Engineer: The target is a bacterial pyridoxamine 5'-phosphate oxidase N-terminal domain-containing protein, and the site spans a largely hydrophobic helix with neighboring strands and loops.

Target sequence: MTKQLTEFTAQKTILLKTFKRDGTPIGTPINIAVEGDHAYIRTYDAAWKAKRMRNDPRVEIAPSTFRGVPTGEPVNARVRLLDGAEARHAATLLARKHRLLHGFLVPLFHRLKKYKTLHYEVRLDVP

Starting minibinder, 65 residues: SAIDALLNNLGITDKKVRSQLKTAFTEVAESKDIPPKEAIEKAKKKLSPPARSDFVSILPAQFGL

This is the structural model for those sequences.
């Protein structure tokens, strides 16, 4: 059965596995916003997952609880770092999908948003 | 409060864990004189193991950190 990103449309949290140079997978939970055949995620510029994705854009994603417990089968994907208008679009979609949570933590969100946030496009890795 | 709504939505019910998380998030939000990454690490170090585990899961899951 072929997996599609649209299967993640209702999903809030995924387990994102990024890879060290030696191939070791490191999984962290992260929010995702799906738009058709692609999706968006964000992370912190100093986060280890950002360094790993810079070195190797291949990732695995699986539906997950916020604690990182997978609730479905993983799929292979690729990430692409966004800038300019594409990054602003990703930020808008992520904020809208998760608006309830962002809206009631405004002071915290403003504090965190002043640090450099990176946005990535996610596409399934379909050979 | 807004923090309580987040914790309810995530199913975090332990009173000691909730209290510690609320304190930690408030400290990060109010720490204007240091970088956000440093504020997060300082708050993280003050948490008991169960609260620390949830704190480190909430940040990437909800805030992309």
């Amino acid at each position: 059965m072929t997996k599609q990103l649209t299967e993640f449309t209702a999903q809030k949290t995924i387990l994102l596995k990024t890879f060290k140079r030696d191939g070791t997978p490191i999984g962290t939970p992260i929010n995702i916003a799906v738009e058709g055949d692609h999706a968006y995620i964000r992370t912190y510029d100093a986060a280890w997952k950002a360094k790993r994705m810079r070195n190797d854009p291949r990732v695995e994603i699986a539906p997950s609880t916020f604690r990182g417990v997978p609730t479905g089968e993983p799929v292979n994907a690729r990430v692409r770092l966004l800038d300019g208008a594409e990054a602003r679009h990703a930020a808008t979609l992520l904020a809208r999908k998760h608006r309830l949570l962002h809206g009631f933590l405004v002071p915290l969100f403003h504090r965190l948003k002043k640090y450099k946030t990176l946005h990535y496009e996610v596409r399934l890795d379909v050979p | 409060s807004a923090i309580d709504a987040l914790l309810n939505n995530l199913g975090i019910t332990d009173k000691k864990v909730r209290s510690q998380l609320k304190t930690a998030f408030t400290e990060v939000a109010e720490s204007k004189d240091i970088p956000p990454k440093e504020a997060i690490e300082k708050a993280k170090k003050k948490l008991s193991p169960p609260a620390r585990s949830d704190f480190v899961s909430i940040l990437p899951a909800q805030f992309g950190l």

Analyst: The target offers nonpolar surfaces at Phe66 and from Phe104 to Leu112, positive charges such as Lys12 and Lys49, and strand backbone for hydrogen bonding. All structures and binding effects discussed here are predictions, not measurements.

Engineer: The first step pairs Ala5Gln with Pro60Ser. Binder Ala5, in helix 1, has no steady target contact, while Pro60, in helix 4, rests against target Pro29. Does affinity improve?

Analyst: Yes, predicted affinity improves, and this becomes the current lead. Ser60 still touches target Pro29 and adds hydrogen bonds to its backbone and to target Lys49. Binder Gln62 also gains a bond to target Asn31, though binder Leu65 loses its bond to Lys49. Gln5 makes no steady contact, so the serine hydroxyl is the likelier cause, but neither substitution is tested alone.

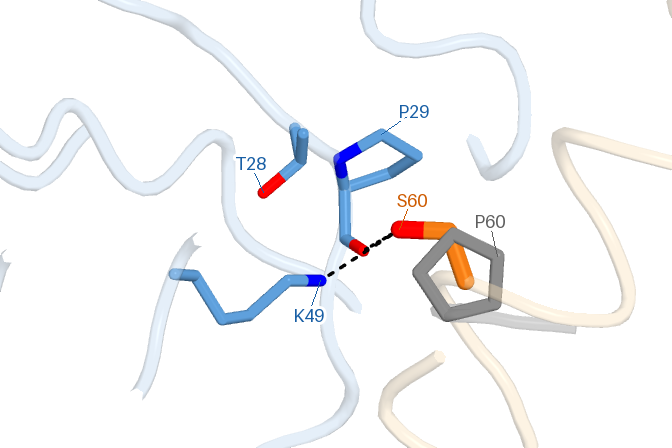
Pro60Ser, with the old side chain in gray, the new one in orange, and target Thr28, Pro29 and Lys49 in blue. The close-ups each come from a single predicted structure, whose polar contacts are dashed; some don't hold up in repeat predictions, and the text doesn't count them.

Engineer: Binder Ile3, in helix 1, now touches target Phe104. Where does Ile3Val stand against the current lead?

Analyst: Level in predicted binding, so it is not kept. Valine reaches the same ring, which suggests that the extra carbon of isoleucine adds little.

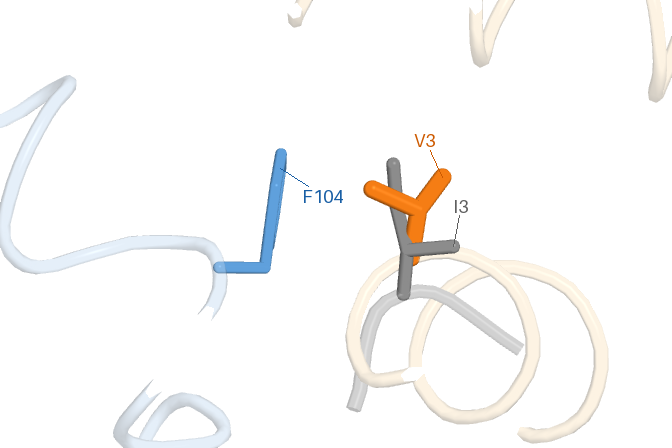
Ile3Val beside target Phe104.

Engineer: Next come Ala2Met and Ala61Leu. Binder Ala2, in helix 1, meets target Gly103 and Phe104. Binder Ala61, in helix 4, sits against target Pro29 and shares backbone hydrogen bonds with it and Asn31. Better, worse or a tie?

Analyst: Far worse in the predictions, and both are dropped. Met2 retains only target Phe104. Leu61 touches target Pro29, Ile30 and Phe66, but the backbone bonds disappear. A larger side chain may hold the backbones apart, although Met2 could share the blame.

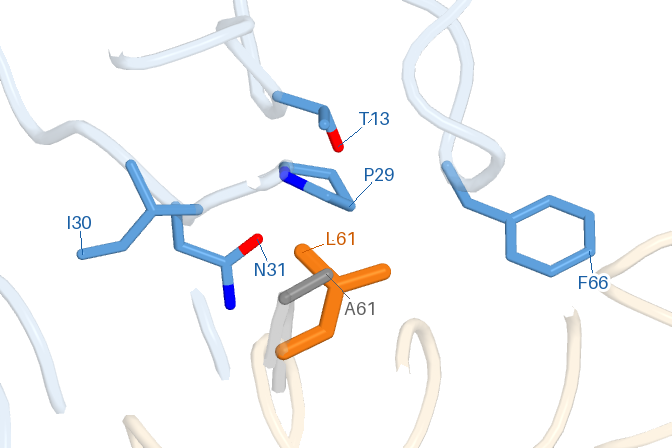
Ala61Leu among target Pro29, Ile30, Asn31 and Phe66.

Engineer: Binder Leu6, in helix 1, contacts target Leu101, and binder Ile12, in the following loop, contacts target Phe66. Do Leu6Tyr and Ile12Gln together improve affinity?

Analyst: No, predicted affinity drops, so the lead stands. Tyr6 lies against target Phe104 and Leu105, while Gln12 leaves target Phe66 and only grazes Arg67. Lost nonpolar cover on Phe66 is one plausible cost, and a changed fit of helix 1 is another.

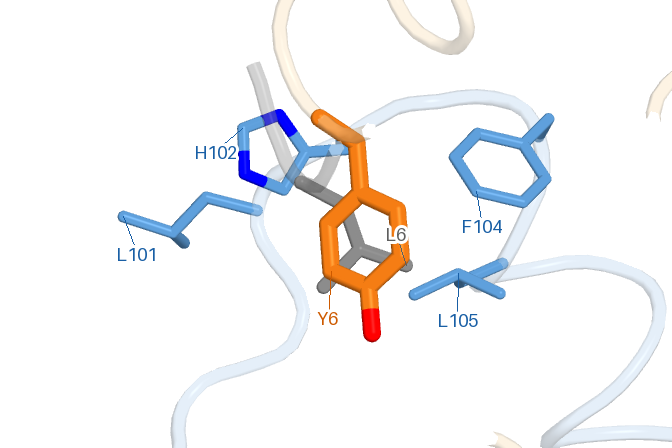
Leu6Tyr with target Leu101, Phe104 and Leu105.

Engineer: Binder Ile34, in a loop, hydrogen bonds through its backbone to target Arg111, and binder Ala61 pairs with the target backbone at Pro29 and Asn31. Where does Ile34Lys plus Ala61Tyr stand?

Analyst: Far behind the current lead, by prediction, and it is discarded. The binder cannot be placed reliably, so there are no new contacts to explain the result. Crowding at position 61 would fit the leucine variant, but remains a guess.

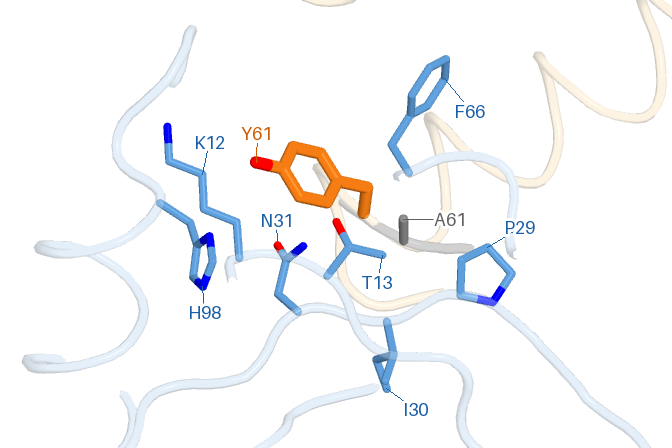
Ala61Tyr with nearby target residues, including Pro29, Ile30, Asn31 and Phe66.

Engineer: Gly64, in the binder's tail, makes a backbone hydrogen bond to target Thr43. Is Gly64Trp better, worse or a tie?

Analyst: Worse as modelled, so glycine stays. Tryptophan keeps that bond and spreads over target Arg42, Thr43, Tyr44, Phe109 and Thr117. However, binder Ser60 loses its bond to target Lys49, and binder Ala61 its backbone pairing with target Asn31. The added surface apparently fails to repay the disturbance.

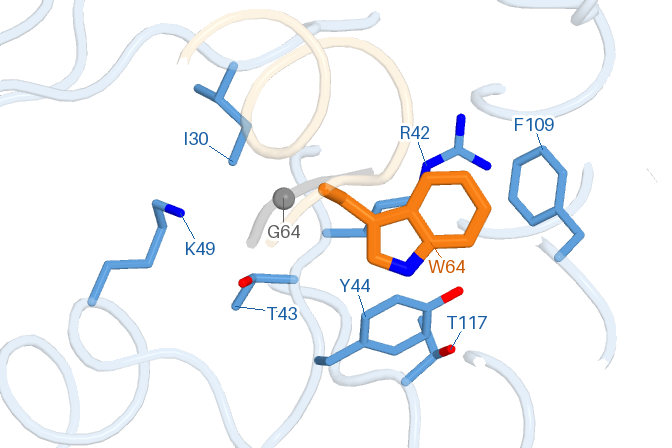
Gly64Trp among target Arg42, Thr43, Tyr44, Phe109 and Thr117.

Engineer: Binder Gln20, in helix 2, has no lasting contact, and Pro36, in helix 3, leans on target Arg111, Lys114 and Tyr115. Does Gln20Glu with Pro36Leu improve affinity?

Analyst: No, predicted affinity is steady, and neither is carried forward. Glu20 finds no partner. Leu36 touches target Arg111, Leu112 and Tyr115, with a backbone bond to the last, but binder Phe25 and Val28 lose target Leu108. The gains and losses may cancel.

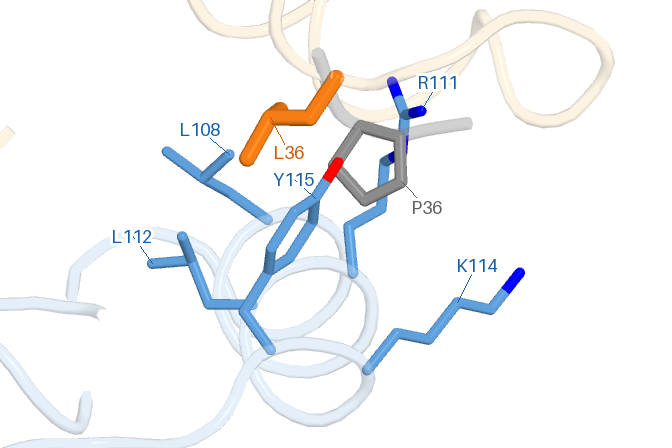
Pro36Leu with target Leu108, Arg111, Leu112, Lys114 and Tyr115.

Engineer: Where does Pro36Leu stand alone, replacing that same proline against target Arg111, Lys114 and Tyr115?

Analyst: Level with the current lead in the predictions, so proline remains. Leucine again trades target Lys114 for Leu112, and the same contacts with target Leu108 go. This suggests that Gln20Glu was hiding neither a benefit nor a penalty.

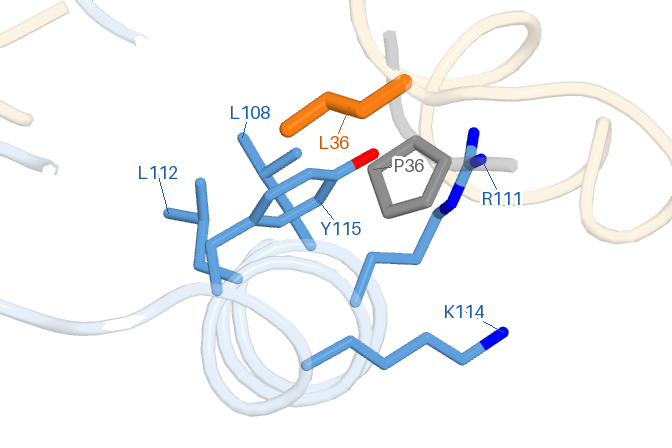
Pro36Leu as a single substitution, near target Arg111, Leu112, Lys114 and Tyr115.

Engineer: Gly64Ser changes the tail glycine whose backbone bonds to target Thr43. Would you call it better, worse or a tie?

Analyst: Far worse in computed binding, and it is set aside. Serine keeps that bond and adds others to target Arg42 and Tyr44, yet binder Ser60 again loses target Lys49, and binder Gln62 loses target Arg42. Since even a small side chain costs so much, the tail may need a backbone shape that glycine adopts most easily.

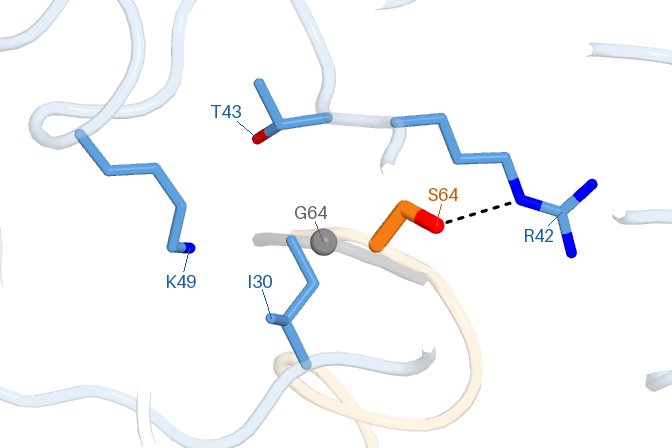
Gly64Ser near target Ile30, Arg42, Thr43 and Lys49.

Engineer: Binder Lys37, in helix 3, has a backbone hydrogen bond to target Tyr115. Does Lys37Phe raise affinity?

Analyst: No, expected affinity holds steady, and lysine stays. The ring lies against target Leu112 and Tyr115, but the hydrogen bond is gone, and binder Phe25 shifts from target Leu108 to Leu105. It looks like an even exchange.

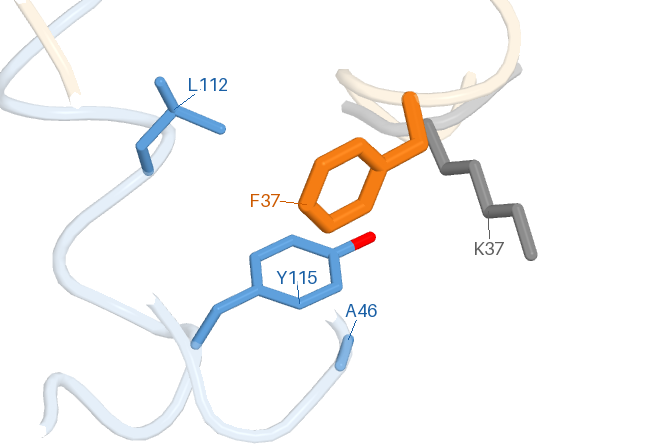
Lys37Phe with target Ala46, Leu112 and Tyr115.

Engineer: Binder Ser57, in helix 4, touches target Phe66. How does Ser57Phe compare with the current lead?

Analyst: It is predicted to fall behind and is not kept. Phenylalanine reaches target Pro29, Phe66 and Arg67, but the bond from binder Ser60 to target Lys49 is lost. Making room for the ring may disturb the polar contacts farther along the helix.

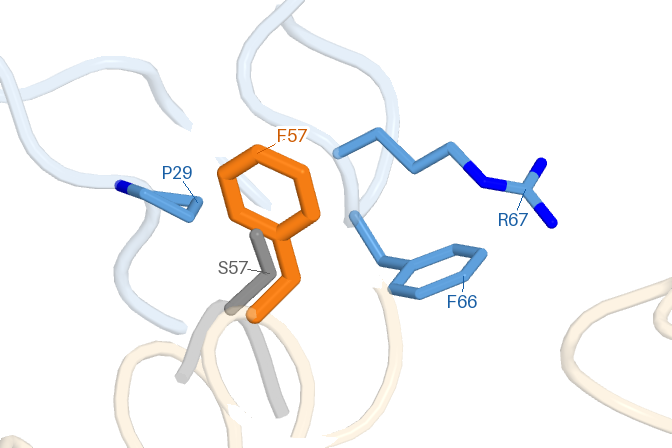
Ser57Phe beside target Pro29, Phe66 and Arg67.

Engineer: This step combines Ile3Leu and Asn9Glu in helix 1, where the old residues touch target Phe104 and Leu100, respectively. Better, worse or a tie?

Analyst: A predicted tie, leaving the lead unchanged. Leu3 keeps target Phe104, as valine did. Glu9 gives up target Leu100 for a salt bridge with Lys12, which may only repay the lost contact and the cost of drawing charges out of water.

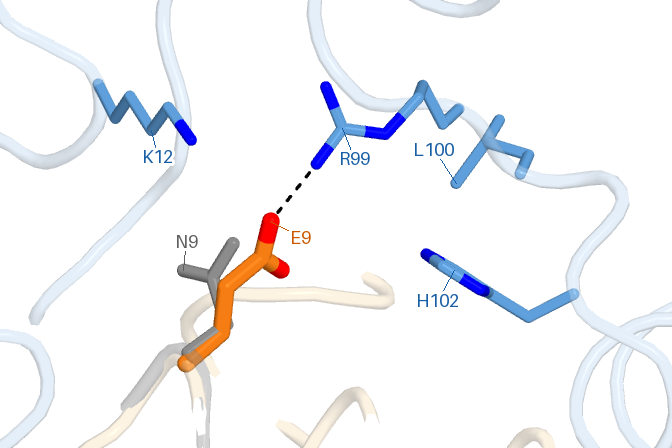
Asn9Glu with target Lys12, Arg99, Leu100 and His102.

Engineer: Does Gly64Asn, at the binder glycine bonded to target Thr43, improve affinity?

Analyst: No, predicted affinity drops sharply, and glycine is retained. Asparagine touches target Arg42 and makes backbone bonds to Thr43 and Tyr44. Binder Ala61 and Gln62 lose bonds to target Asn31, and binder Ser60 loses target Lys49, as with tryptophan and serine here. That shared loss suggests a distorted tail, though the contacts do not explain why tryptophan costs least.

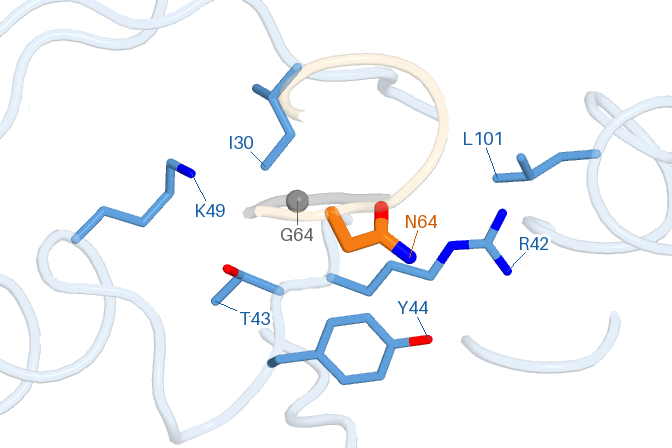
Gly64Asn among target Arg42, Thr43, Tyr44 and Lys49.

Engineer: Ile34Arg comes with Ala61Lys. The old residues make backbone bonds, the first to target Arg111 and the second to target Pro29 and Asn31. Where does this variant stand?

Analyst: Far behind in predicted binding, so neither is adopted. No dependable arrangement of the complex emerges. Each variant that enlarges binder Ala61 fares badly, consistent with a tight space, but each carries a second substitution. Here, added positive charge near a lysine- and arginine-rich site could also matter.

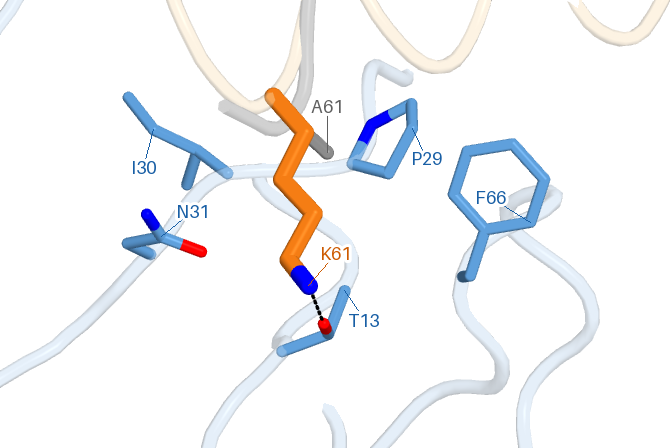
Ala61Lys with target Pro29, Ile30, Asn31 and Phe66.

Engineer: Binder Gln62, in helix 4, hydrogen bonds to target Asn31 and, through its backbone, to target Arg42. Is Gln62Glu better, worse or a tie?

Analyst: Better, by prediction, and it becomes the current lead. Glutamate preserves both bonds and adds a salt bridge to target Lys12. Having almost the shape of glutamine, it probably supplies a complementary charge without displacing its neighbors.

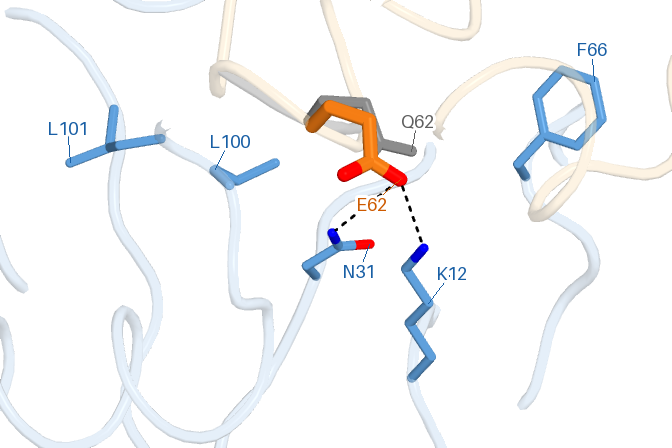
Gln62Glu near target Lys12, Asn31 and Phe66.

Engineer: Binder Phe63, at the end of helix 4, nestles among target Leu105, Leu108, Phe109 and Leu112. Does Phe63Val improve affinity?

Analyst: Yes, modelled affinity improves, and valine joins the current lead. Of those partners it keeps only Phe109, and its backbone takes over the bond to target Arg42 from binder Glu62. Binder Lys37 gains a bond to the backbone of target Ala46 and contact with Tyr115, though it also nears the like charge of target Lys51. The smaller side chain may let the binder settle more comfortably.

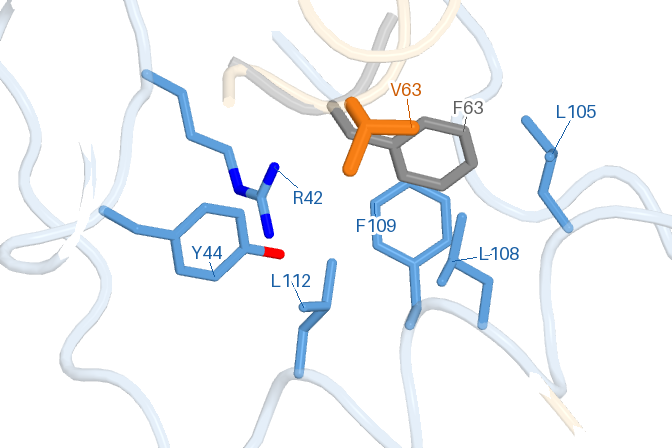
Phe63Val among target Arg42, Leu105, Leu108, Phe109 and Leu112.

Engineer: The binder's terminal Leu65 lies against target Tyr44 and Leu112. Where does Leu65Arg stand relative to the current lead?

Analyst: Far behind, as computed, so leucine stays. Arginine keeps target Tyr44 and gains a backbone bond to Lys49, but loses Leu112, while binder Lys37 loses target Ala46. The likely cost is exchanging nonpolar contact for a positive charge near target lysines.

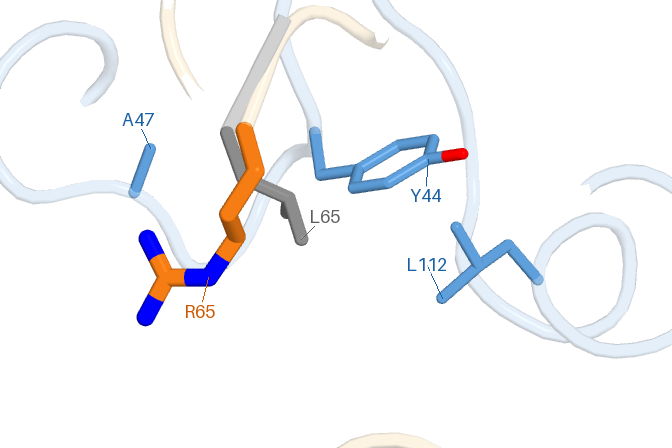
Leu65Arg with target Tyr44, Ala47 and Leu112.

Engineer: Binder Leu10, in helix 1, rests on target Phe66. Is Leu10Arg better, worse or a tie?

Analyst: Far worse in predicted binding, and it is dropped. Arginine still touches target Phe66 but brings its charge close to target Lys12. Repulsion probably contributes, in keeping with the benefit of binder Glu62 beside that same lysine.

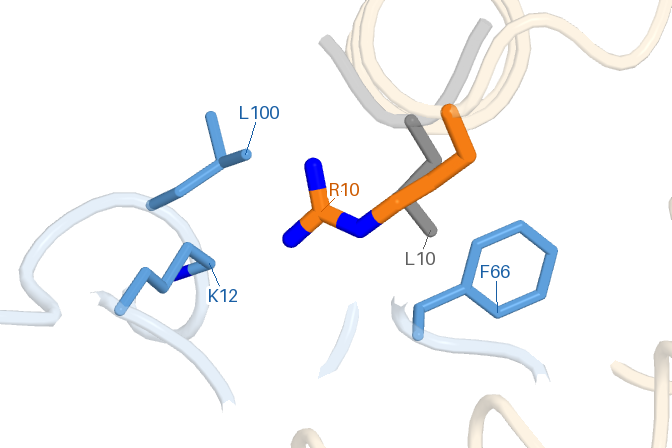
Leu10Arg near target Lys12, Phe66 and Leu100.

Engineer: Which design comes out best overall?

Analyst: The one carrying Ala5Gln, Pro60Ser, Gln62Glu and Phe63Val. It is predicted to bind far better than the start, with a confidently modelled interface.

Final sequence: SAIDQLLNNLGITDKKVRSQLKTAFTEVAESKDIPPKEAIEKAKKKLSPPARSDFVSILSAEVGL

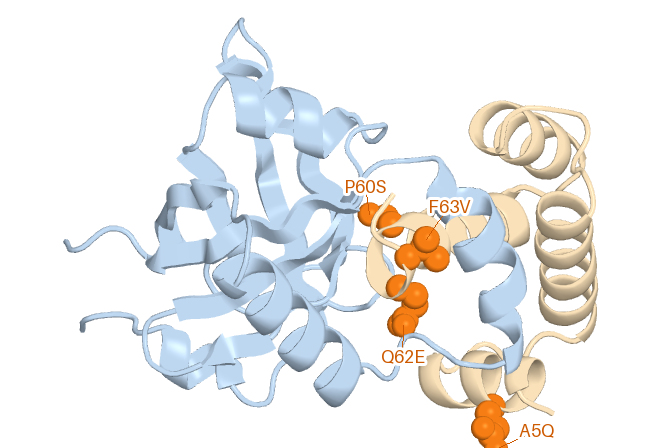
The whole final complex, with the target in pale blue, the binder in pale orange and the side chains that differ from the start as orange spheres.

Engineer: What does this target want from a binder?

Analyst: The predictions favor a close fit of helix 4 and the tail against the target's strands. On the binder, that means serine at 60 to bond with target Pro29 and Lys49, a small alanine at 61 for backbone pairing, glutamate at 62 for target Lys12, a compact valine at 63 and glycine at 64. They also favor nonpolar side chains at binder positions 10 and 12, over target Phe66, and at 65, against target Tyr44 and Leu112. The backbone of binder residues 28, 31 and 34 holds target Arg111, while binder positions 3, 36 and 37 tolerate the nonpolar replacements tried.

The predictions argue against bulk at binder position 57 and probably 61, replacing the glycine at 64, and positive charge at 10 or 65. Extra contacts bring no predicted gain in any variant that gives up the hydrogen bonds around binder Ser60 and Ala61.